The target, a MoaD/ThiS family protein from Halobacteriales: MRTEFVLRGTLADAVDAGAEAVSLERDVAGETVGAAVETLTDAYPALEPLVLDSKGRLRAHLALRRDGEDVRDGAWLATPLAAGERLELEPGTKGGC

The starting antibody Fv: VH: QVQLQESGPGLVAPSQSLSITCTVSGFSSTIYIDNWVRQPPGKGLEWLGMINSKGSTYYNSALKSRLSISKDNSKSQVFLKMNSLHTDDTARYYCARIDSSEDFYWGQGTTLTVSS VL: DIVLTQSPASLSASVGETVTITCRASGNIYKMLAWYQQKQGKSPQLLVYYAKYLEDGVPSRFSGSGSGTQYSLKINSLQPEDFGSYYCQHFYSPPWTFGGGTKLEIK

In silico complex, binder last:
Amino acid sequence: MRTEFVLRGTLADAVDAGAEAVSLERDVAGETVGAAVETLTDAYPALEPLVLDSKGRLRAHLALRRDGEDVRDGAWLATPLAAGERLELEPGTKGGC
Amino acid sequence: QVQLQESGPGLVAPSQSLSITCTVSGFSSTIYIDNWVRQPPGKGLEWLGMINSKGSTYYNSALKSRLSISKDNSKSQVFLKMNSLHTDDTARYYCARIDSSEDFYWGQGTTLTVSS
Amino acid sequence: DIVLTQSPASLSASVGETVTITCRASGNIYKMLAWYQQKQGKSPQLLVYYAKYLEDGVPSRFSGSGSGTQYSLKINSLQPEDFGSYYCQHFYSPPWTFGGGTKLEIK
């Protein structure tokens, strides 16, 4: 299914040097946010350490939103993903953790 | 610090219903996923279902018609209910929590025996 | 539903040996696979998350690998405390099924 990735801050910079935001469209064969994240980090390996911590968890300060809703409010990476949905990845502030 | 403790009836007759309670202490986050897992004697682990902090539930497809997972946030408790028990439902039942950092916490489990 | 097939079902090895346990998924699970160790009479303990990332406190002699449908747990230089049962579990989409387990025994 077609998925839009919106990368912000350091994630955007890792894909397009100097950018503060990048929008990417990619086909994701799987049906979950986790499949989309894996697809993205396979295409852009420099993103993996910016998205996952040393234990393979989403970084505590990273916001990962499916159509504006944080996946931590659902089933995390197992959260379903439908065609045309948008994933936003944003480095968070210190205050949340 | 975080503790999960299962409590249940221990022994139940076939065709009756099971209710097991998981009590969580030492946990301050409002974001989590609670899982139920069982293990028959001498056998492997079987995932039963889960409930997230918003109350959404997911169940093992083979058992879905007999399972219900619910919670009481005021008591920090999660409940597993199973109807129409068979002797094959004899197992150790675990609750497990995944917190907002995706860290895993397991209870020690409680044994259910289904026997006449 | 994704079925996980673990091999071998049982394994005998000596202290100091290296062993590999495999977990095959019936469909792509996109590296969303965990490995657990269970000692007799104890709750499962998470060893590896997201196919390859070690939990805190897990010795570096443990390593996970794999992608797609094929995953492995390797234990280098076995120690006495490594004997027990090992399970894989996927967390791609519910139901979050487990593999059938591998019992690792002293030779």

The site includes target helix residues Gly34, Ala35, Glu38, Glu48 and Arg72 to Ala75, and loop residues around Gly30, from Leu52 to Arg57 and from Trp76 to Ala78. Antibody residues are marked heavy or light and numbered sequentially along each chain; unmarked residues are the target's. All structures and binding effects here come from prediction, not laboratory tests.

With phenylalanine in place of light Tyr30 and leucine in place of light Tyr92, does the variant retain less affinity than the starting design? No, it is predicted to hold more, and becomes the running best. Both tyrosines' hydrogen bonds, to the Gly30 and Glu31 backbones, disappear. Light Phe30 keeps Gly30, Ala35 and Glu38 and adds Ala29, while light Leu92 only grazes the target. Nonpolar contact may suit this alanine-rich patch.

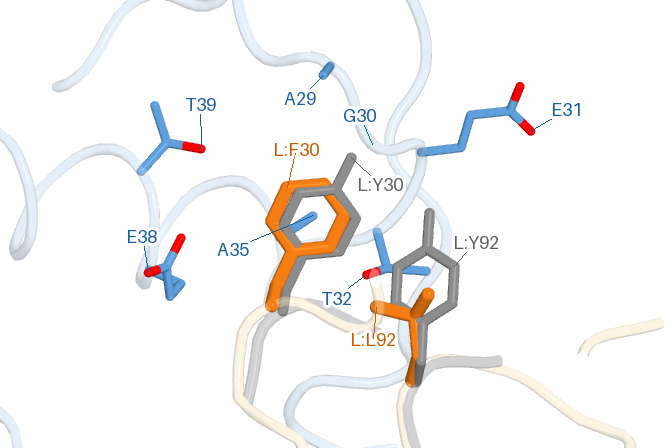
Light Phe30 and Leu92 near Ala29, Gly30 and Ala35, with old side chains gray, new ones orange and target residues blue. The close-ups each come from a single predicted structure, whose polar contacts are dashed; only those that persist from model to model count as bonds in the text.

Would glycine in place of heavy Glu102, leucine in place of light Met32 and tyrosine in place of light Leu92 raise or lower binding? Neither; predicted binding is about the same, and the running best stands. Light Tyr92 regains the Glu31 bond, light Leu32 loses Leu77, and heavy Gly102 keeps only a backbone bond to Arg57. Gains and losses may cancel.

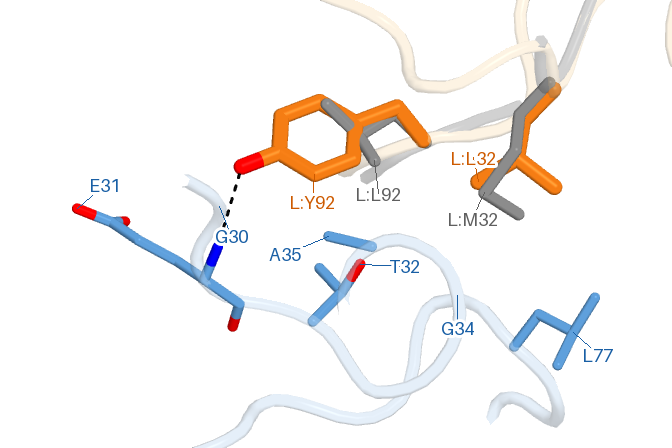
Light Tyr92 and Leu32 near Glu31, Gly34 and Leu77.

Is lysine in place of light Phe30, with tryptophan in place of light Tyr53, deleterious to binding? Yes, severely so in the prediction. The variant cannot be placed reliably, so its contacts are unknown. It gives up the ring against Ala35 and the tyrosine that hydrogen-bonds to Glu48; either could matter.

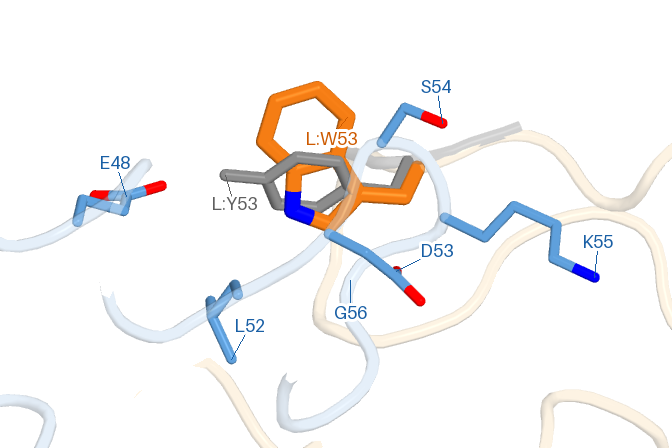
Light Trp53, overlaid on the earlier pose, near Glu48 and Leu52.

Consider glutamate in place of heavy Asp99 and arginine in place of heavy Ser101. Do they raise, lower or preserve binding? They lower predicted binding sharply, leaving the pose uncertain. The originals only brush Trp76 and Arg57, respectively, so lost contacts explain little. Arginine might repel Arg57.

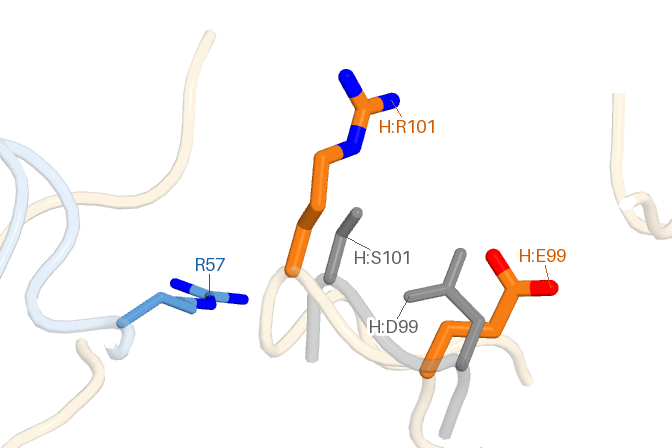
Heavy Arg101 and Glu99, overlaid on the earlier pose, with Arg57.

With aspartate in place of heavy Tyr32 and histidine in place of heavy Asp103, does the variant retain less affinity? Yes, far less is predicted, and no dependable pose emerges. Heavy Tyr32 only skims Trp76, but heavy Asp103 forms a salt bridge with Lys55 that histidine is unlikely to replace.

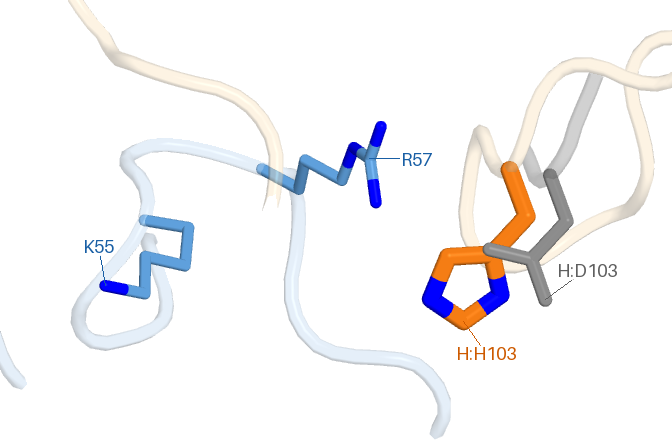
Heavy His103 near Lys55 and Arg57.

Would valine in place of heavy Ile33, asparagine in place of heavy Asp103 and glycine in place of light Asp56 raise or lower binding? Lower it greatly, the model predicts. Both salt bridges to Lys55 vanish, and the shorter valine loses Ala75 and Trp76. Leaving Lys55 without acidic partners is a plausible cost.

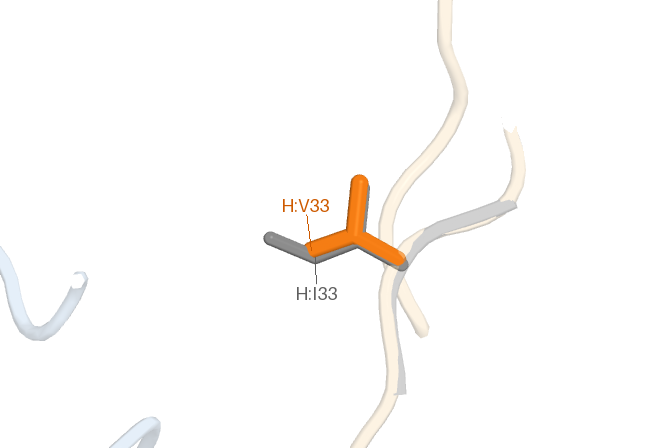
Heavy Val33, with the old binder overlaid on the new pose and no target residue close enough to draw.

Are proline in place of heavy Asp99 and arginine in place of both light Tyr49 and light Tyr53 deleterious? Yes, the predicted loss is large and the placement unreliable. Together the tyrosines cover Leu52 and Ser54 to Arg57. Arginines would bring positive charge beside Lys55 and Arg57, and proline may distort heavy CDR3.

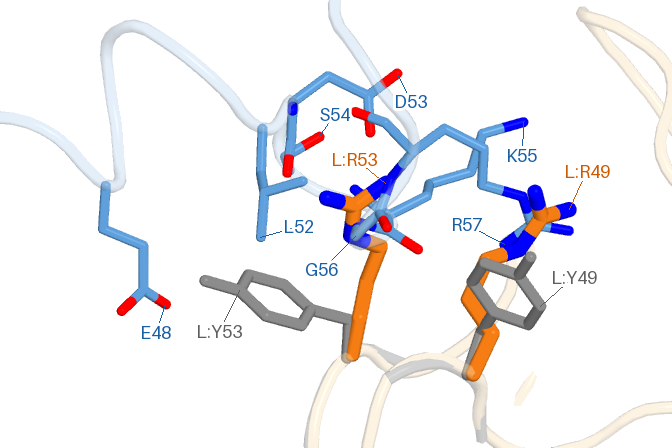
Light Arg49 and Arg53, overlaid on the earlier pose, near Lys55 and Arg57.

Consider leucine in place of heavy Ile33, lysine in place of heavy Ser100 and glycine in place of heavy Glu102. What happens to binding? It is predicted to rise, and all three join the running best. Heavy Lys100 lies against Ala60 and Arg72, where serine made only glancing contact with the target. Heavy Leu33 keeps Trp76, while heavy Tyr58 takes over Ala75. Heavy Gly102 sheds glutamate's other contacts but keeps the backbone bond to Arg57, which needs no side chain. The credit cannot be divided.

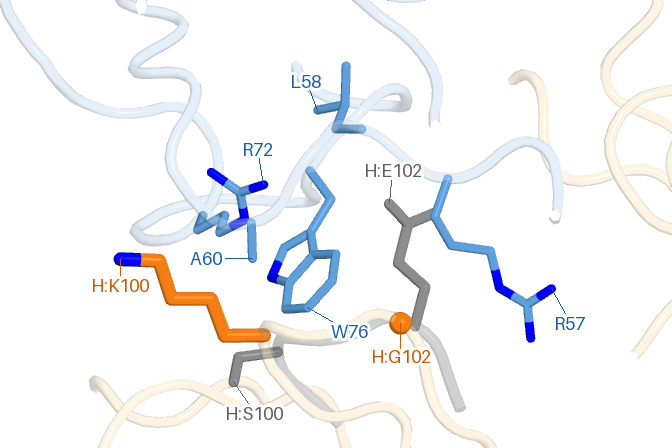
Heavy Lys100 and Gly102 near Arg57, Ala60 and Arg72.

With tryptophan in place of light Tyr53, serine in place of light Asp56 and glycine in place of light Phe91, does the variant retain less affinity? Yes, much less is expected, with no trustworthy pose. The changes remove the tyrosine bonded to Glu48, an acid paired with Lys55 and a ring near Leu77. Tryptophan may be too bulky, but it has not been tried alone.

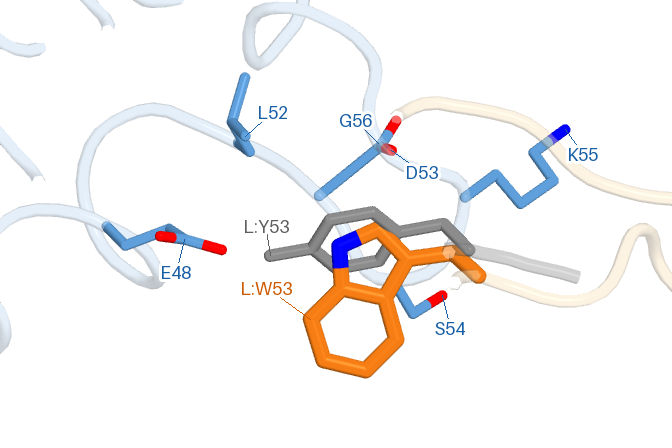
Light Trp53, overlaid on the earlier pose, near Glu48 and Lys55.

Would leucine in place of heavy Gly102 and histidine in place of light Tyr53 raise or lower binding? Lower it considerably, by prediction. Leucine adds contact with Arg57, Leu58 and Trp76, but histidine loses Leu52 and the Glu48 hydrogen bond. Tyrosine's reach may matter more than the added packing.

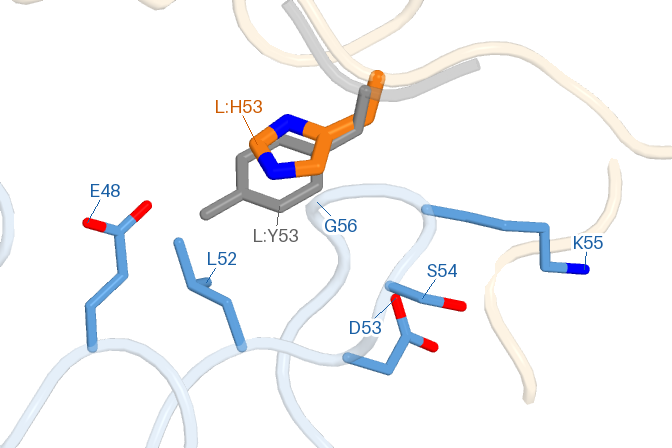
Light His53 near Glu48, Leu52 and Lys55.

Are phenylalanine in place of heavy Tyr32, isoleucine in place of heavy Tyr58 and glycine in place of light Tyr49 deleterious? Yes, strongly, in the model. Heavy Phe32 skims Trp76 as before, but isoleucine hardly reaches Ala75 and glycine abandons Gly56 and Arg57. Light Lys52 also loses its Glu48 salt bridge. The missing rings probably leave gaps.

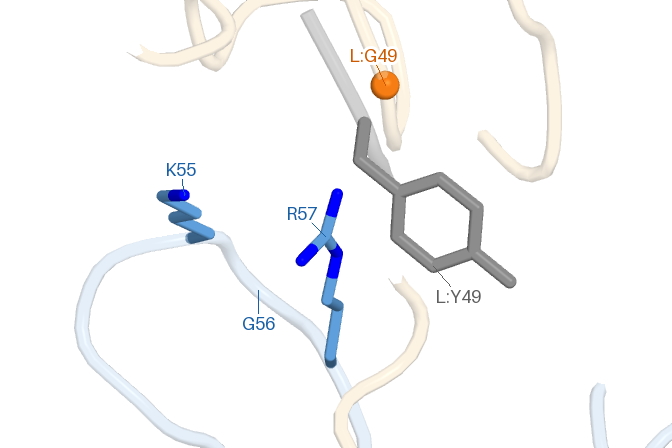
Light Gly49 near Gly56 and Arg57.

Consider tyrosine in place of heavy Leu33 and serine in place of light Met32. Is binding raised, lowered or preserved? Predicted binding falls steeply. Tyrosine still meets Trp76, but serine loses Gly34 and Leu77, and heavy Lys100 leaves Arg72. A small polar residue seems a poor filler here, despite a new salt bridge from light Lys31 to Asp42.

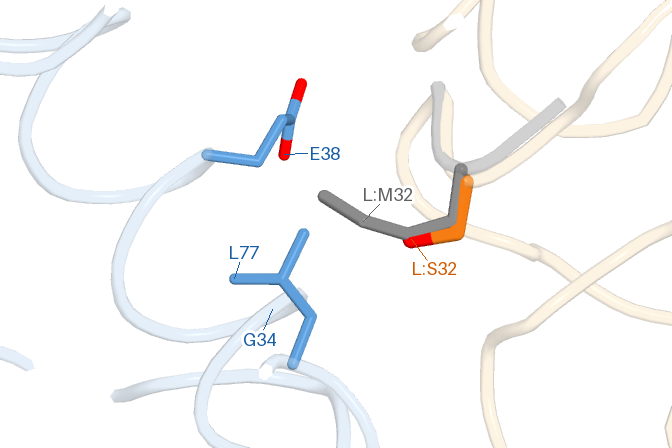
Light Ser32 near Gly34 and Leu77.

With serine in place of heavy Asp103 and glycine in place of light Lys31, does the variant retain less affinity? Yes, far less, as computed. Neither new residue keeps steady contact, and their predecessors' salt bridges to Lys55 and Glu38, respectively, are gone. Charge pairing likely matters at one or both spots.

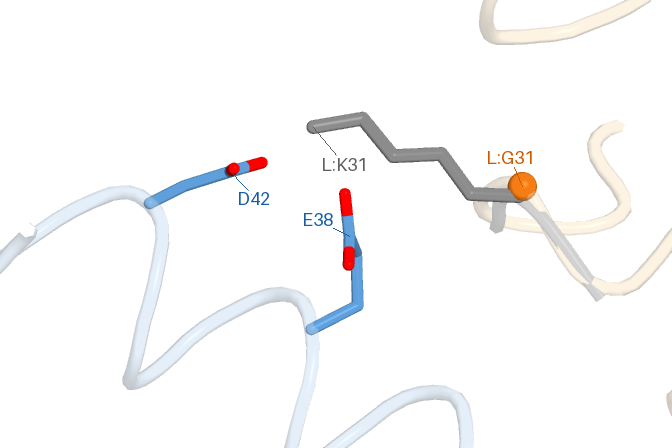
Light Gly31 near Glu38 and Asp42.

Would proline in place of heavy Tyr32 and isoleucine in place of light Tyr49 raise or lower binding? A large drop is predicted. Isoleucine only brushes Lys55 and Arg57, where tyrosine rests against Gly56 and Arg57. Heavy Leu33 and heavy Ile98 both lose Trp76, perhaps because proline reshapes heavy CDR1.

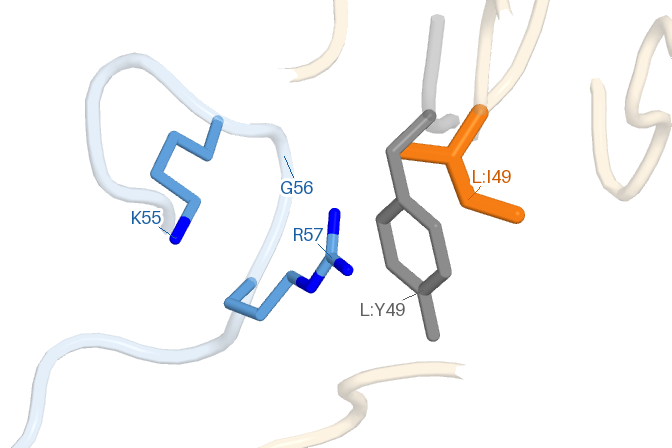
Light Ile49 near Lys55, Gly56 and Arg57.

Are leucine in place of heavy Ile98 and isoleucine in place of light Pro94 deleterious? No, they are predicted to be advantageous, and both enter the running best. Leucine keeps Trp76, isoleucine settles against Ala78, which proline only grazes, and light Leu92 gains a backbone bond to Thr32. A closer nonpolar fit may explain the gain, although heavy Lys100 now sits near the like charge of Arg72.

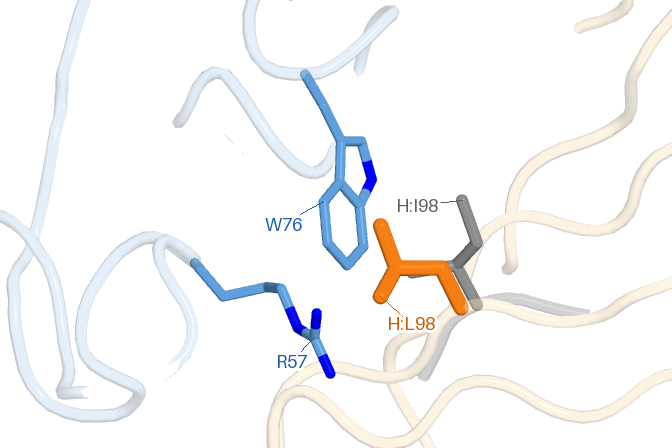
Heavy Leu98 with Arg57 and Trp76.

Consider leucine in place of light Phe91, arginine in place of light Leu92 and tryptophan in place of light Ser93. How does binding respond? It drops heavily in the prediction. Tryptophan gains contact with Thr32, but light Leu91 loses Leu77, arginine trades the Thr32 bond and Ala35 packing for scattered touches, and light Ile94 leaves Ala78. Light CDR3 appears to fit less snugly.

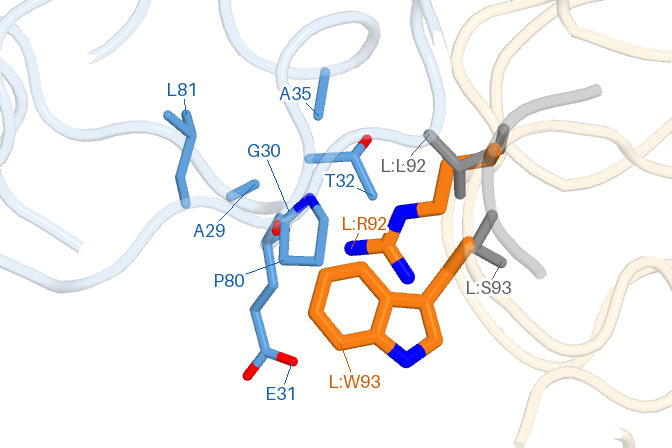
Light Arg92 and Trp93 near Thr32 and Ala35.

With phenylalanine in place of light Met32 and tyrosine in place of light Leu92, does the variant retain less affinity? Yes, it is predicted to retain less. Phenylalanine keeps Gly34 and Leu77, and tyrosine adds a bond to the Glu31 backbone, so local contacts do not explain the loss. Elsewhere, light Tyr50 loses Gly56 and light Lys52 its Glu48 salt bridge, perhaps because the larger rings shift the fit.

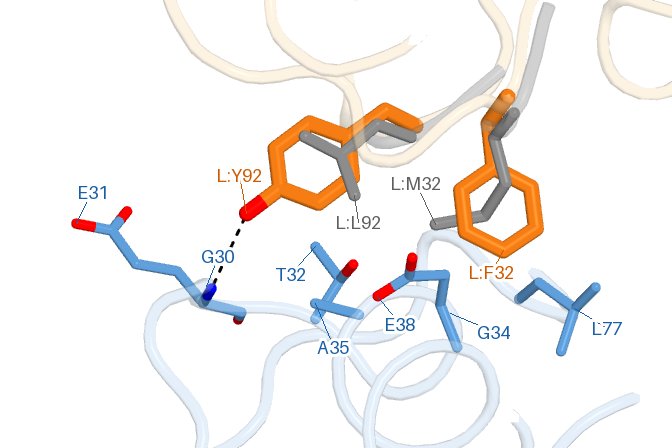
Light Phe32 and Tyr92 near Glu31, Gly34 and Leu77.

Would glutamate in place of light Phe30, phenylalanine in place of light Tyr49 and methionine in place of light Phe91 raise or lower binding? Lower it markedly, the model suggests. Light Phe49 keeps tyrosine's contacts, but methionine loses Leu77, and glutamate loses Ala29 and Gly30 while approaching Glu38, which probably repels it.

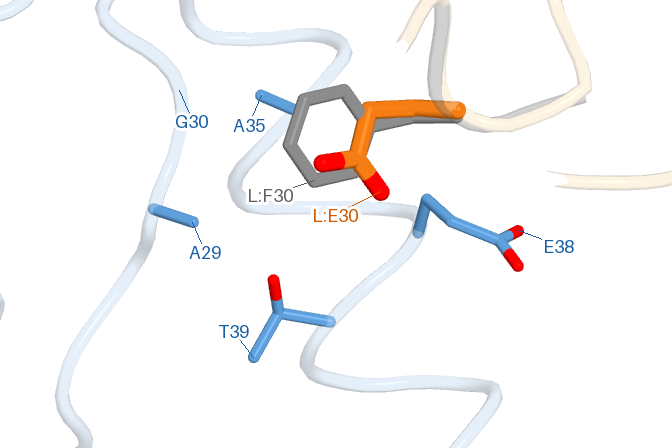
Light Glu30 near Ala35 and Glu38.

The best design overall, predicted to bind far better than the start, carries heavy Leu33, Leu98, Lys100 and Gly102 with light Phe30, Leu92 and Ile94: VH: QVQLQESGPGLVAPSQSLSITCTVSGFSSTIYLDNWVRQPPGKGLEWLGMINSKGSTYYNSALKSRLSISKDNSKSQVFLKMNSLHTDDTARYYCARLDKSGDFYWGQGTTLTVSS VL: DIVLTQSPASLSASVGETVTITCRASGNIFKMLAWYQQKQGKSPQLLVYYAKYLEDGVPSRFSGSGSGTQYSLKINSLQPEDFGSYYCQHFLSIPWTFGGGTKLEIK

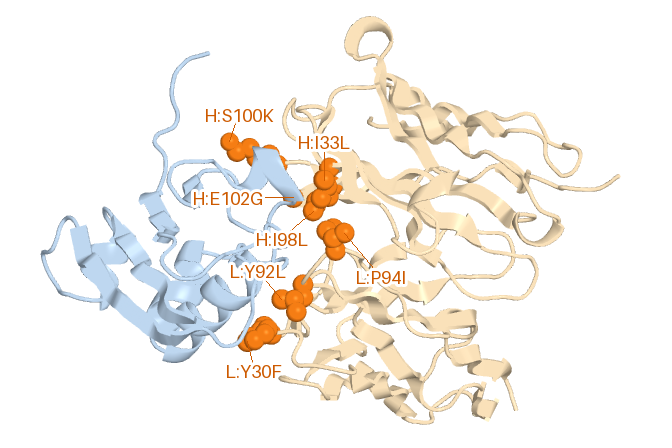
The final complex, target pale blue and binder pale orange, with side chains that differ from the start as orange spheres.

Since every round combines changes, the lessons for single positions are inferences. The predictions favor nonpolar side chains across the middle of the site: heavy Leu33 and Leu98 against Trp76, light Met32 and Phe91 against Leu77, light Ile94 against Ala78, and light Phe30 and Leu92 around Ala35. They favor rings at light Tyr49 and Tyr53 along the Gly56 loop, the latter bonded to Glu48, and at heavy Tyr58 by Ala75. Heavy Lys100 supplies reach toward Ala60, while glycine suffices at heavy 102.

The favored charges are complementary: heavy Asp103 and light Asp56 for Lys55, light Glu55 for Arg57, and light Lys31 and Lys52 for Glu38 and Glu48. The predictions argue against removing the acids at Lys55, charging light 30, adding arginines near Arg57, replacing light Tyr53, or shrinking light Met32, Tyr49 or Phe91.